The target was a bacterial IS200/IS605 family transposase.

Target sequence: MREPYTQLYVHLVWATWDRLPLITPKLEPRIYAAIAEKCREHKCLPIAIGGTEDHTHLLTRFHTTTAIATLVKEVKGSSSHLVTHAIMPGAFFKWQGAYGAFTIRKSEVPTVKAYIENQKQHHAENRLFPELEEVFVQDEE

Starting nanobody, numbered sequentially along the chain: DVQLQASGGGSVQAGGSLRLSCVASQNLSIYYPVGWYRQVPGSQRERVALIWDEYLYYAGSVEGRFTISRDNAKNSIYLQMNNLKPEDSAVYYCRAYVGGSYWGQGTQVTVSS

The two are predicted to dock like this:
């Protein structure tokens, strides 16, 4: 009957397979749109999406019924499928299996959002929040 | 499986040039990344250059000096290395991402000061 009061924010980060520079300017806006749409389908509110050619950051508000691993699987699967089957059929595009996930306080949301939205400049100037760049990478041999 | 054979390494004075070649045992799809990595003893392999479709990647340390190209009729990938520096000395490997990931045998590049 009654919806719970929640302020559940998670910063997610994941990389392309082998950190290949696969997120080209042509693909980037389409990949981010697919990630945002998949978040909404899973009752999550995407706040910011950004990254460089080899990785992606997502800050999203979570619904109480959505598992983090499920959302990550769905945004990775949807975005890679879009590239390989619709945008560039036959092209190589693959995500690494690992990801980083970090809880974010509501008061920090504006700071993390700005960090994500300026990812390319932050990486070019080496002005990073190191803990938000942590990803466990497993080789796909 | 794809077999890759790299060649063209050697010794050269700083400022010199070398051209590396890599021949694949089968046709290389232009839509899959192919290119070159290098390794100095005691370090991990470093990505040097990749080519796929209309896209190019170069490591910052080699941009403007190295040029990757391919000749699909010969199943070959090339790395033209100009204005070589001692820090370019390494074993160079070609790599192809075709259905999986495959490495060639290394070819040594040695640049003397």
């Amino acid at each position: 009957m009654r919806e719970p009061y929640t302020q559940l924010y998670v910063h997610l980060v994941w990389a392309t397979w082998d950190r290949l520079p696969l997120i080209t300017p042509k693909l980037e806006p389409r990949i981010y749109a697919a990630i945002a749409e998949k978040c909404r389908e899973h009752k999550c509110l995407p706040i910011a999406i950004g990254g460089t050619e080899d990785h992606t950051h997502l800050l999203t508000r979570f619904h109480t019924t959505t598992a983090i691993a499920t959302l990550v699987k769905e945004v990775k699967g949807s975005s890679s499928h879009l590239v390989t089957h619709a945008i560039m059929p036959g092209a190589f595009f693959k995500w690494q299996g690992a990801y980083g996930a970090f809880t974010i306080r509501k008061s920090e949301v504006p700071t993390v959002k700005a960090y994500i939205e300026n990812q390319k400049q932050h990486h070019a100037e080496n002005r990073l929040f190191p803990e938000l760049e942590e990803v466990f990478v497993q080789d796909e041999e | 499986d794809v077999q890759l054979q790299a060649s063209g390494g050697g010794s050269v004075q700083a400022g010199g040039s070398l051209r590396l070649s890599c021949v694949a045992s089968q046709n290389l799809s232009i839509y899959y990344p192919v290119g070159w990595y290098r390794q100095v003893p005691g370090s991990q392999r470093e990505r040097v250059a990749l080519i796929w479709d209309e896209y190019l990647y170069y490591a910052g340390s080699v941009e403007g000096r190295f040029t990757i190209s391919r000749d699909n009729a010969k199943n070959s990938i090339y790395l033209q290395m100009n204005n070589l520096k001692p820090e370019d000395s390494a074993v160079y490997y070609c790599r192809a991402y075709v259905g999986g990931s495959y490495w060639g045998q290394g070819t040594q590049v040695t640049v003397s000061s």

Every gain, loss and lack of change described here, like every structure, was computed rather than measured.

R95Y was predicted to impair binding. The arginine in CDR3 had formed a salt bridge with target D18, whereas the tyrosine lay against target W17. The pose shifted, and binder L50 and W52 moved from target P21 to L20, suggesting that the ring could not be accommodated without disturbing other contacts.

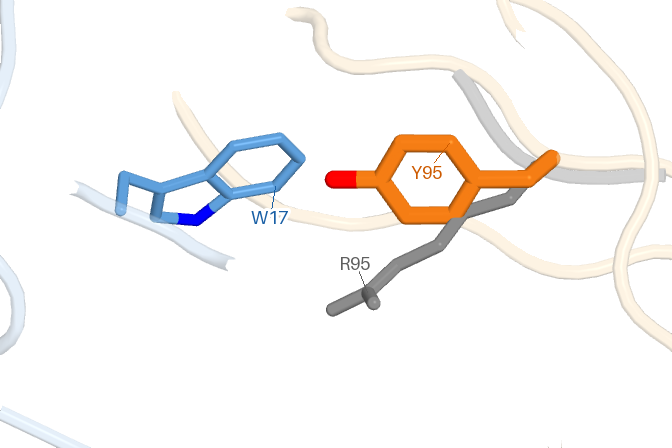
R95Y near target W17, with the old binder laid onto the new pose (old side chain gray, new orange, target blue). Only one of the repeated predictions is pictured each time, with dashes for its possible hydrogen bonds; the text counts only contacts that most of the models share.

With R95W, predicted affinity decreased sharply. Tryptophan could not reproduce the salt bridge to target D18, and no reliable binding geometry emerged. Together, the two substitutions suggested that aromatic bulk suited this position poorly.

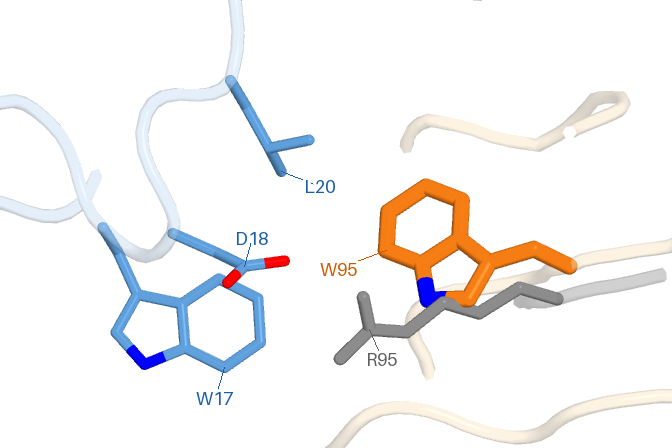
R95W with target W17, D18 and L20.

The calculation disfavored D53Y. This CDR2 aspartate had only grazed target M88, and tyrosine packed against it. Among other rearrangements, however, binder R47 lost its salt bridge to target D18, and binder W52 traded target P21 for L22. These mixed changes did not clearly explain the decline.

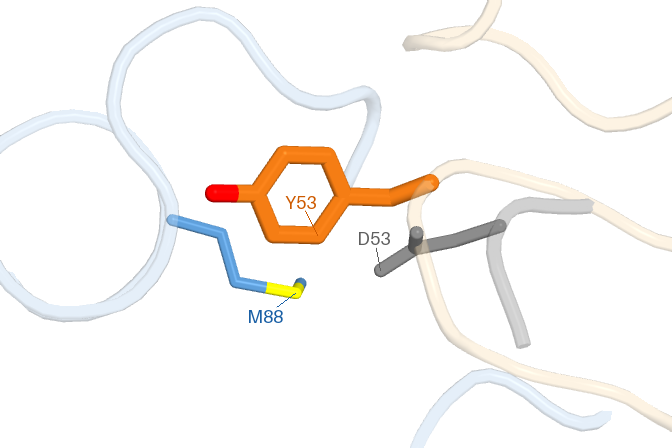
D53Y beside target M88.

W52D made the modelled interaction much weaker. The CDR2 tryptophan had rested on target P21, and with aspartate in its place the nanobody could not be positioned reliably. A small, charged side chain was probably a poor replacement for a broad ring on this nonpolar surface.

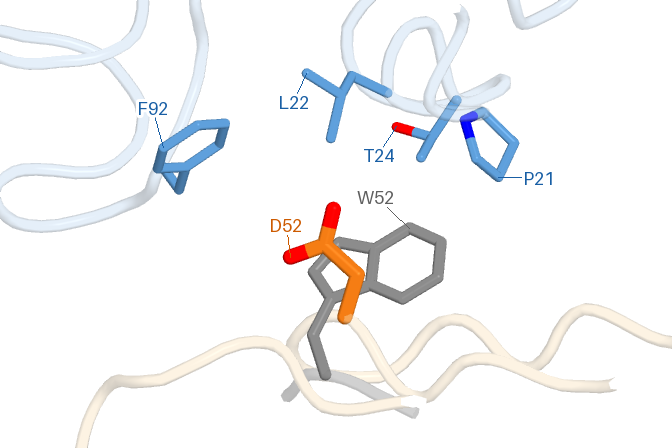
W52D laid onto the earlier pose, with target P21, L22, T24 and F92.

The predicted effect of Y55A+R95N was negative. Alanine kept only a trace of the tyrosine's contact with target T24, while asparagine gave up the salt bridge to target D18 and found no steady partner. Either loss, or both, could have been responsible.

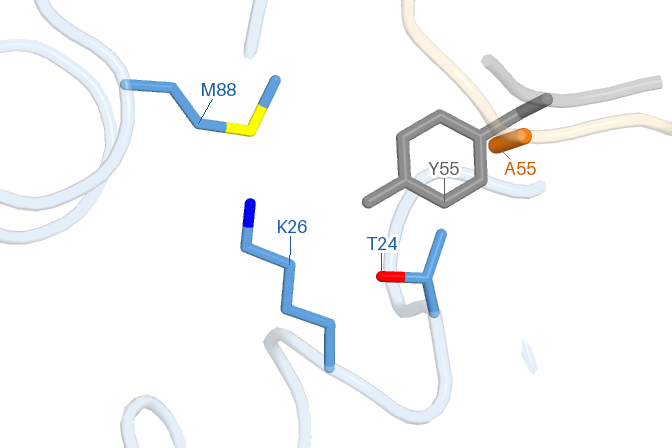
Y55A with target T24, K26 and M88.

Y32Q+Y97R was strongly disfavored by the calculation. Binder Y32 had touched target F92, and binder Y97 had lain against target W17 and L20 while hydrogen-bonding to D18. Replacing both rings with flexible polar side chains left the binding mode uncertain, and their contributions could not be separated. The starting nanobody remained the running best.

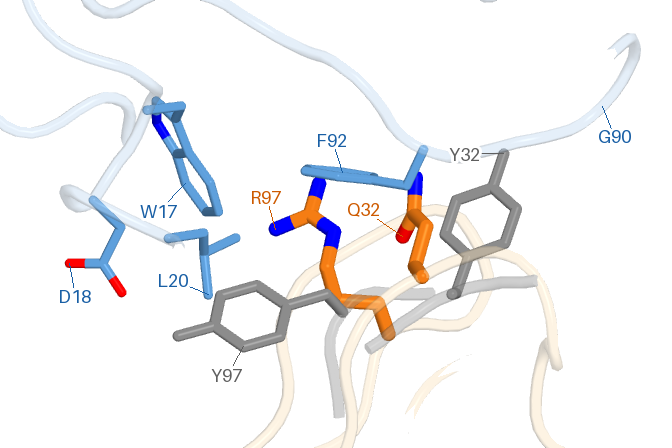
Y32Q+Y97R laid onto the earlier pose, with target W17, D18, L20, G90 and F92.

Predicted affinity increased with D53G+Y97V, which became the running best. Glycine made no steady target contact. Valine lost the hydrogen bond to target D18 but kept W17 and L20 and added F92, a nonpolar group well matched to its branched side chain. Elsewhere, binder W52 moved from target P21 to L22 and T24, binder Y32 left target F92, and binder R47 lost its salt bridge to target D18 while gaining contact with P21. This variant alone could not apportion the benefit.

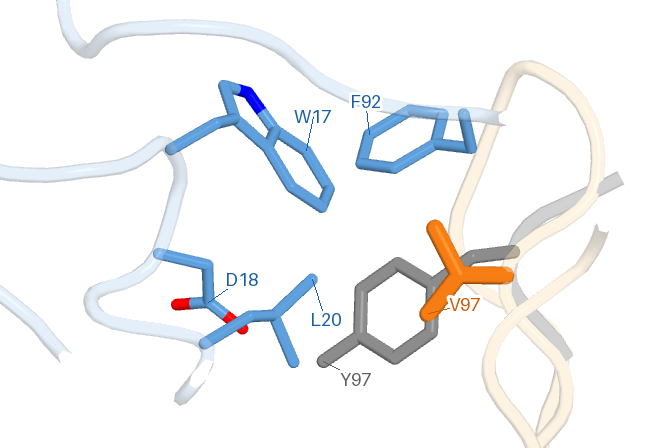
Y97V among target W17, D18, L20 and F92.

On this background, Y55R was predicted to impair binding severely. Tyrosine had covered target T24 and P25, whereas arginine hydrogen-bonded to the backbone of target P21. Binder Y31 also lost its contact with target M88 and its backbone hydrogen bond with F92. The new polar contact apparently could not compensate for the lost ring packing and the disturbance to CDR1.

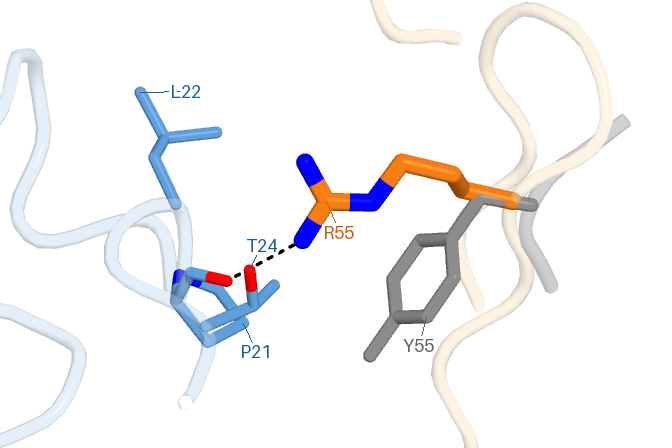
Y55R with target P21, L22 and T24, the old binder laid onto the new pose.

L50V strengthened the modelled interaction and was carried forward. Both side chains touched target P21, so the contact changes lay elsewhere: binder R47 left target L20 and formed salt bridges with target E53 and D54, while binder P33 reached L20. The shorter side chain may have let its neighbors settle more favorably.

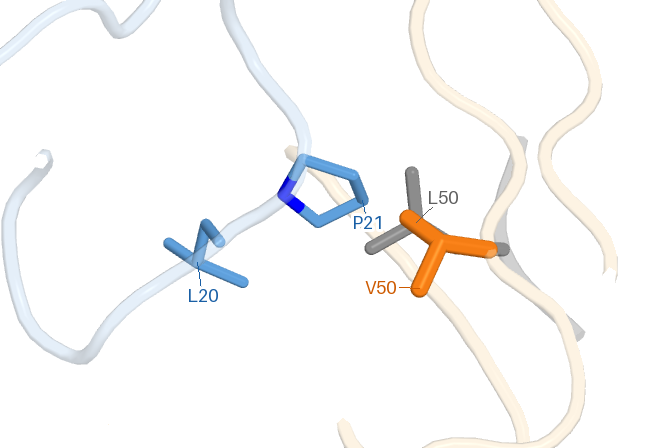
L50V beside target L20 and P21.

The calculation favored W52Y, and this mutation joined the running best. Tyrosine preserved the contacts with target L22, T24 and M88, gave up L27, and both packed against F92 and hydrogen-bonded to its backbone. A ring tipped with a hydroxyl seemed to suit this nonpolar patch with its accessible backbone, enough to outweigh a lost hydrogen bond between binder Y57 and target E53.

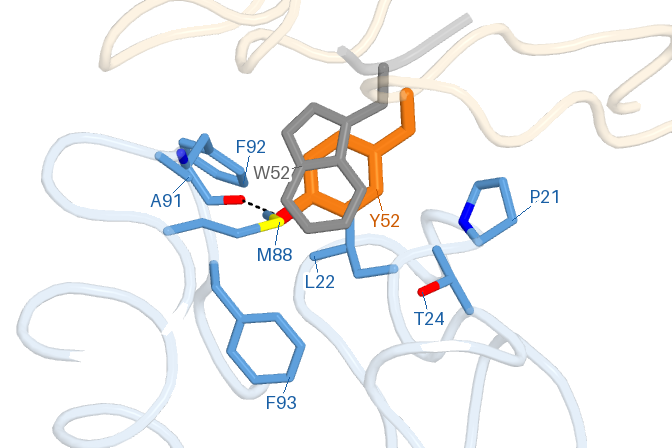
W52Y with target residues including L22, T24, M88 and F92.

Y52V had a large negative predicted effect. Valine touched target P21, L22 and T24 but no longer reached M88 or F92, and the hydrogen bond disappeared. Binder P33 also lost target L20. Hydrophobicity alone therefore seemed insufficient at a position that had benefited from the reach of a ring.

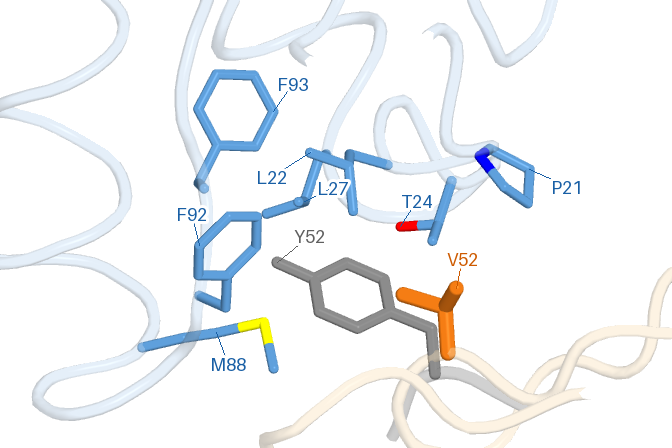
Y52V with target residues including P21, L22, T24, M88 and F92.

V97Q left predicted affinity essentially unchanged and was not retained. Glutamine kept the valine's contacts with target L20 and F92 and added W17, while binder R95 gained contact with target L20. The glutamine's methylene groups presumably supplied comparable packing despite its polar tip.

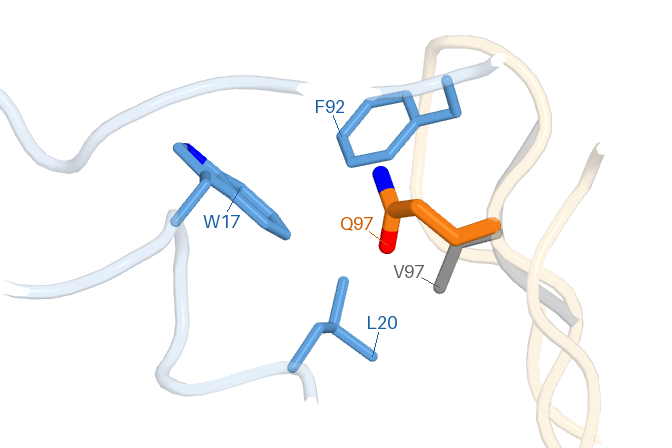
V97Q among target W17, L20 and F92.

The reversion G53D was neutral in the calculation, so glycine stayed. Aspartate gained a salt bridge to target K26 and contact with M88, but these brought no net advantage, perhaps because of the cost of desolvating the charges. The result hinted that Y97V had driven the earlier paired gain, although the background had since changed.

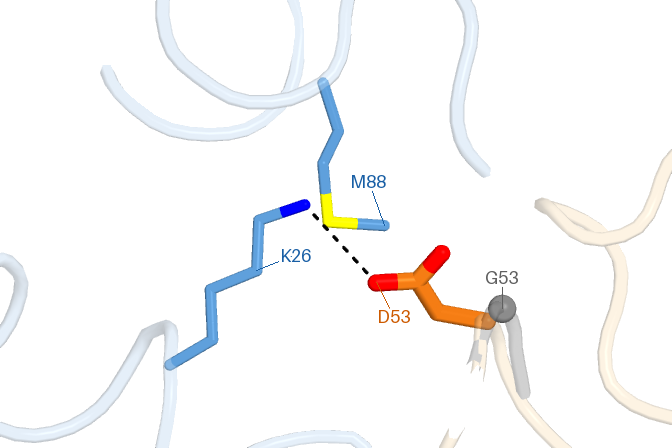
G53D with target K26 and M88.

With V98F, the modelled interaction was about as strong as before, and the running best stood. Neither side chain touched the target steadily, which probably explained the tolerance. Binder Y32 regained contact with target F92 without evident benefit.

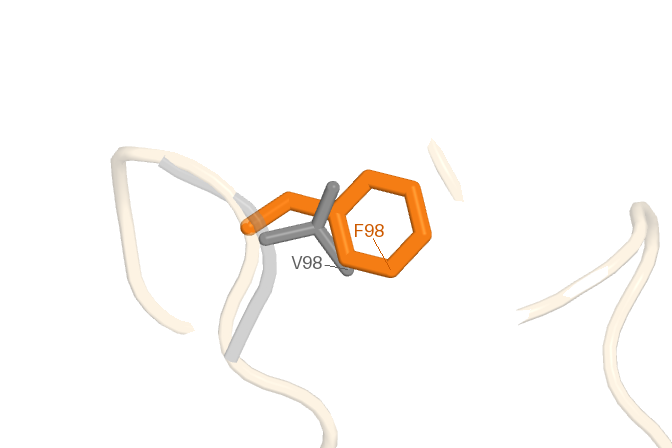
V98F, with no target residue close enough to be drawn.

Y57F+V97Q was predicted neither to improve nor to impair binding and was not adopted. Phenylalanine lay against target P21 and E53 as tyrosine had, and glutamine again maintained contact with target L20 and F92. Since V97Q alone had been neutral, the hydroxyl of binder Y57 appeared dispensable.

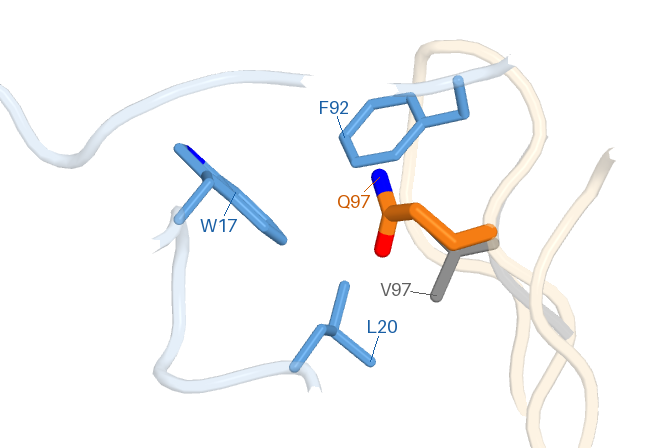
V97Q in the paired variant, with target W17, L20 and F92.

The predicted effect of Y57F+R95I was negligible. The ring still met target P21 and E53, but isoleucine lost the salt bridge to target D18 without replacing it, and binder P33 lost target L20. That salt bridge thus seemed unnecessary in this background, and the earlier penalties at position 95 may have reflected aromatic bulk, the accompanying Y55A or the different starting interface.

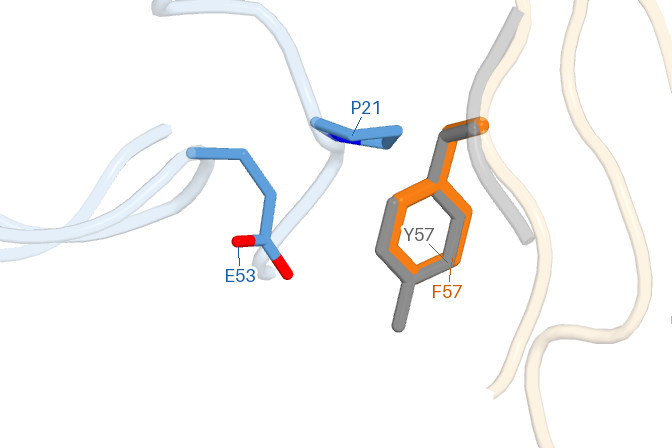
Y57F beside target P21 and E53.

The best design overall carried L50V+W52Y+D53G+Y97V. Its predicted affinity was far higher than that of the starting nanobody, and its interface was modelled with confidence.

Final sequence: DVQLQASGGGSVQAGGSLRLSCVASQNLSIYYPVGWYRQVPGSQRERVAVIYGEYLYYAGSVEGRFTISRDNAKNSIYLQMNNLKPEDSAVYYCRAVVGGSYWGQGTQVTVSS

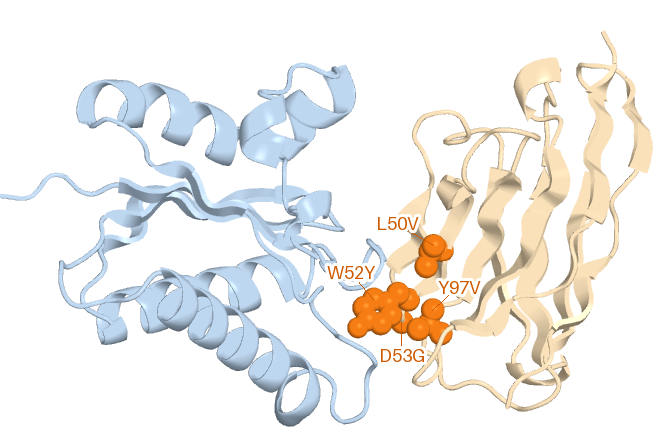
The final complex, with the target pale blue, the binder pale orange and the side chains that differ from the start as orange spheres.

The predictions favored a binder that covered the largely nonpolar target loops at L20 to P25 and M88 to F92. Binder position 52 spanned both and did best as tyrosine, combining ring packing with a hydrogen bond to the backbone of target F92. Around it, the preferred binder residues were an aromatic Y55 over target T24 and P25, a compact V50 on target P21, and valine or glutamine at 97 against target L20 and F92. Binder Y31 and P33 added packing, Y31 paired with the backbone of target F92, and framework R47 formed salt bridges to target E53 and D54, although these three binder positions were never varied.

In the improved background, the calculation tolerated aspartate at binder position 53, phenylalanine at 57 or 98, and isoleucine at 95 alongside Y57F. It argued against small residues at 52, arginine at 55 and, in the starting background, aromatic rings at 53 or 95. Overall, predicted affinity seemed to depend more on how side chains fitted these loops than on any single salt bridge.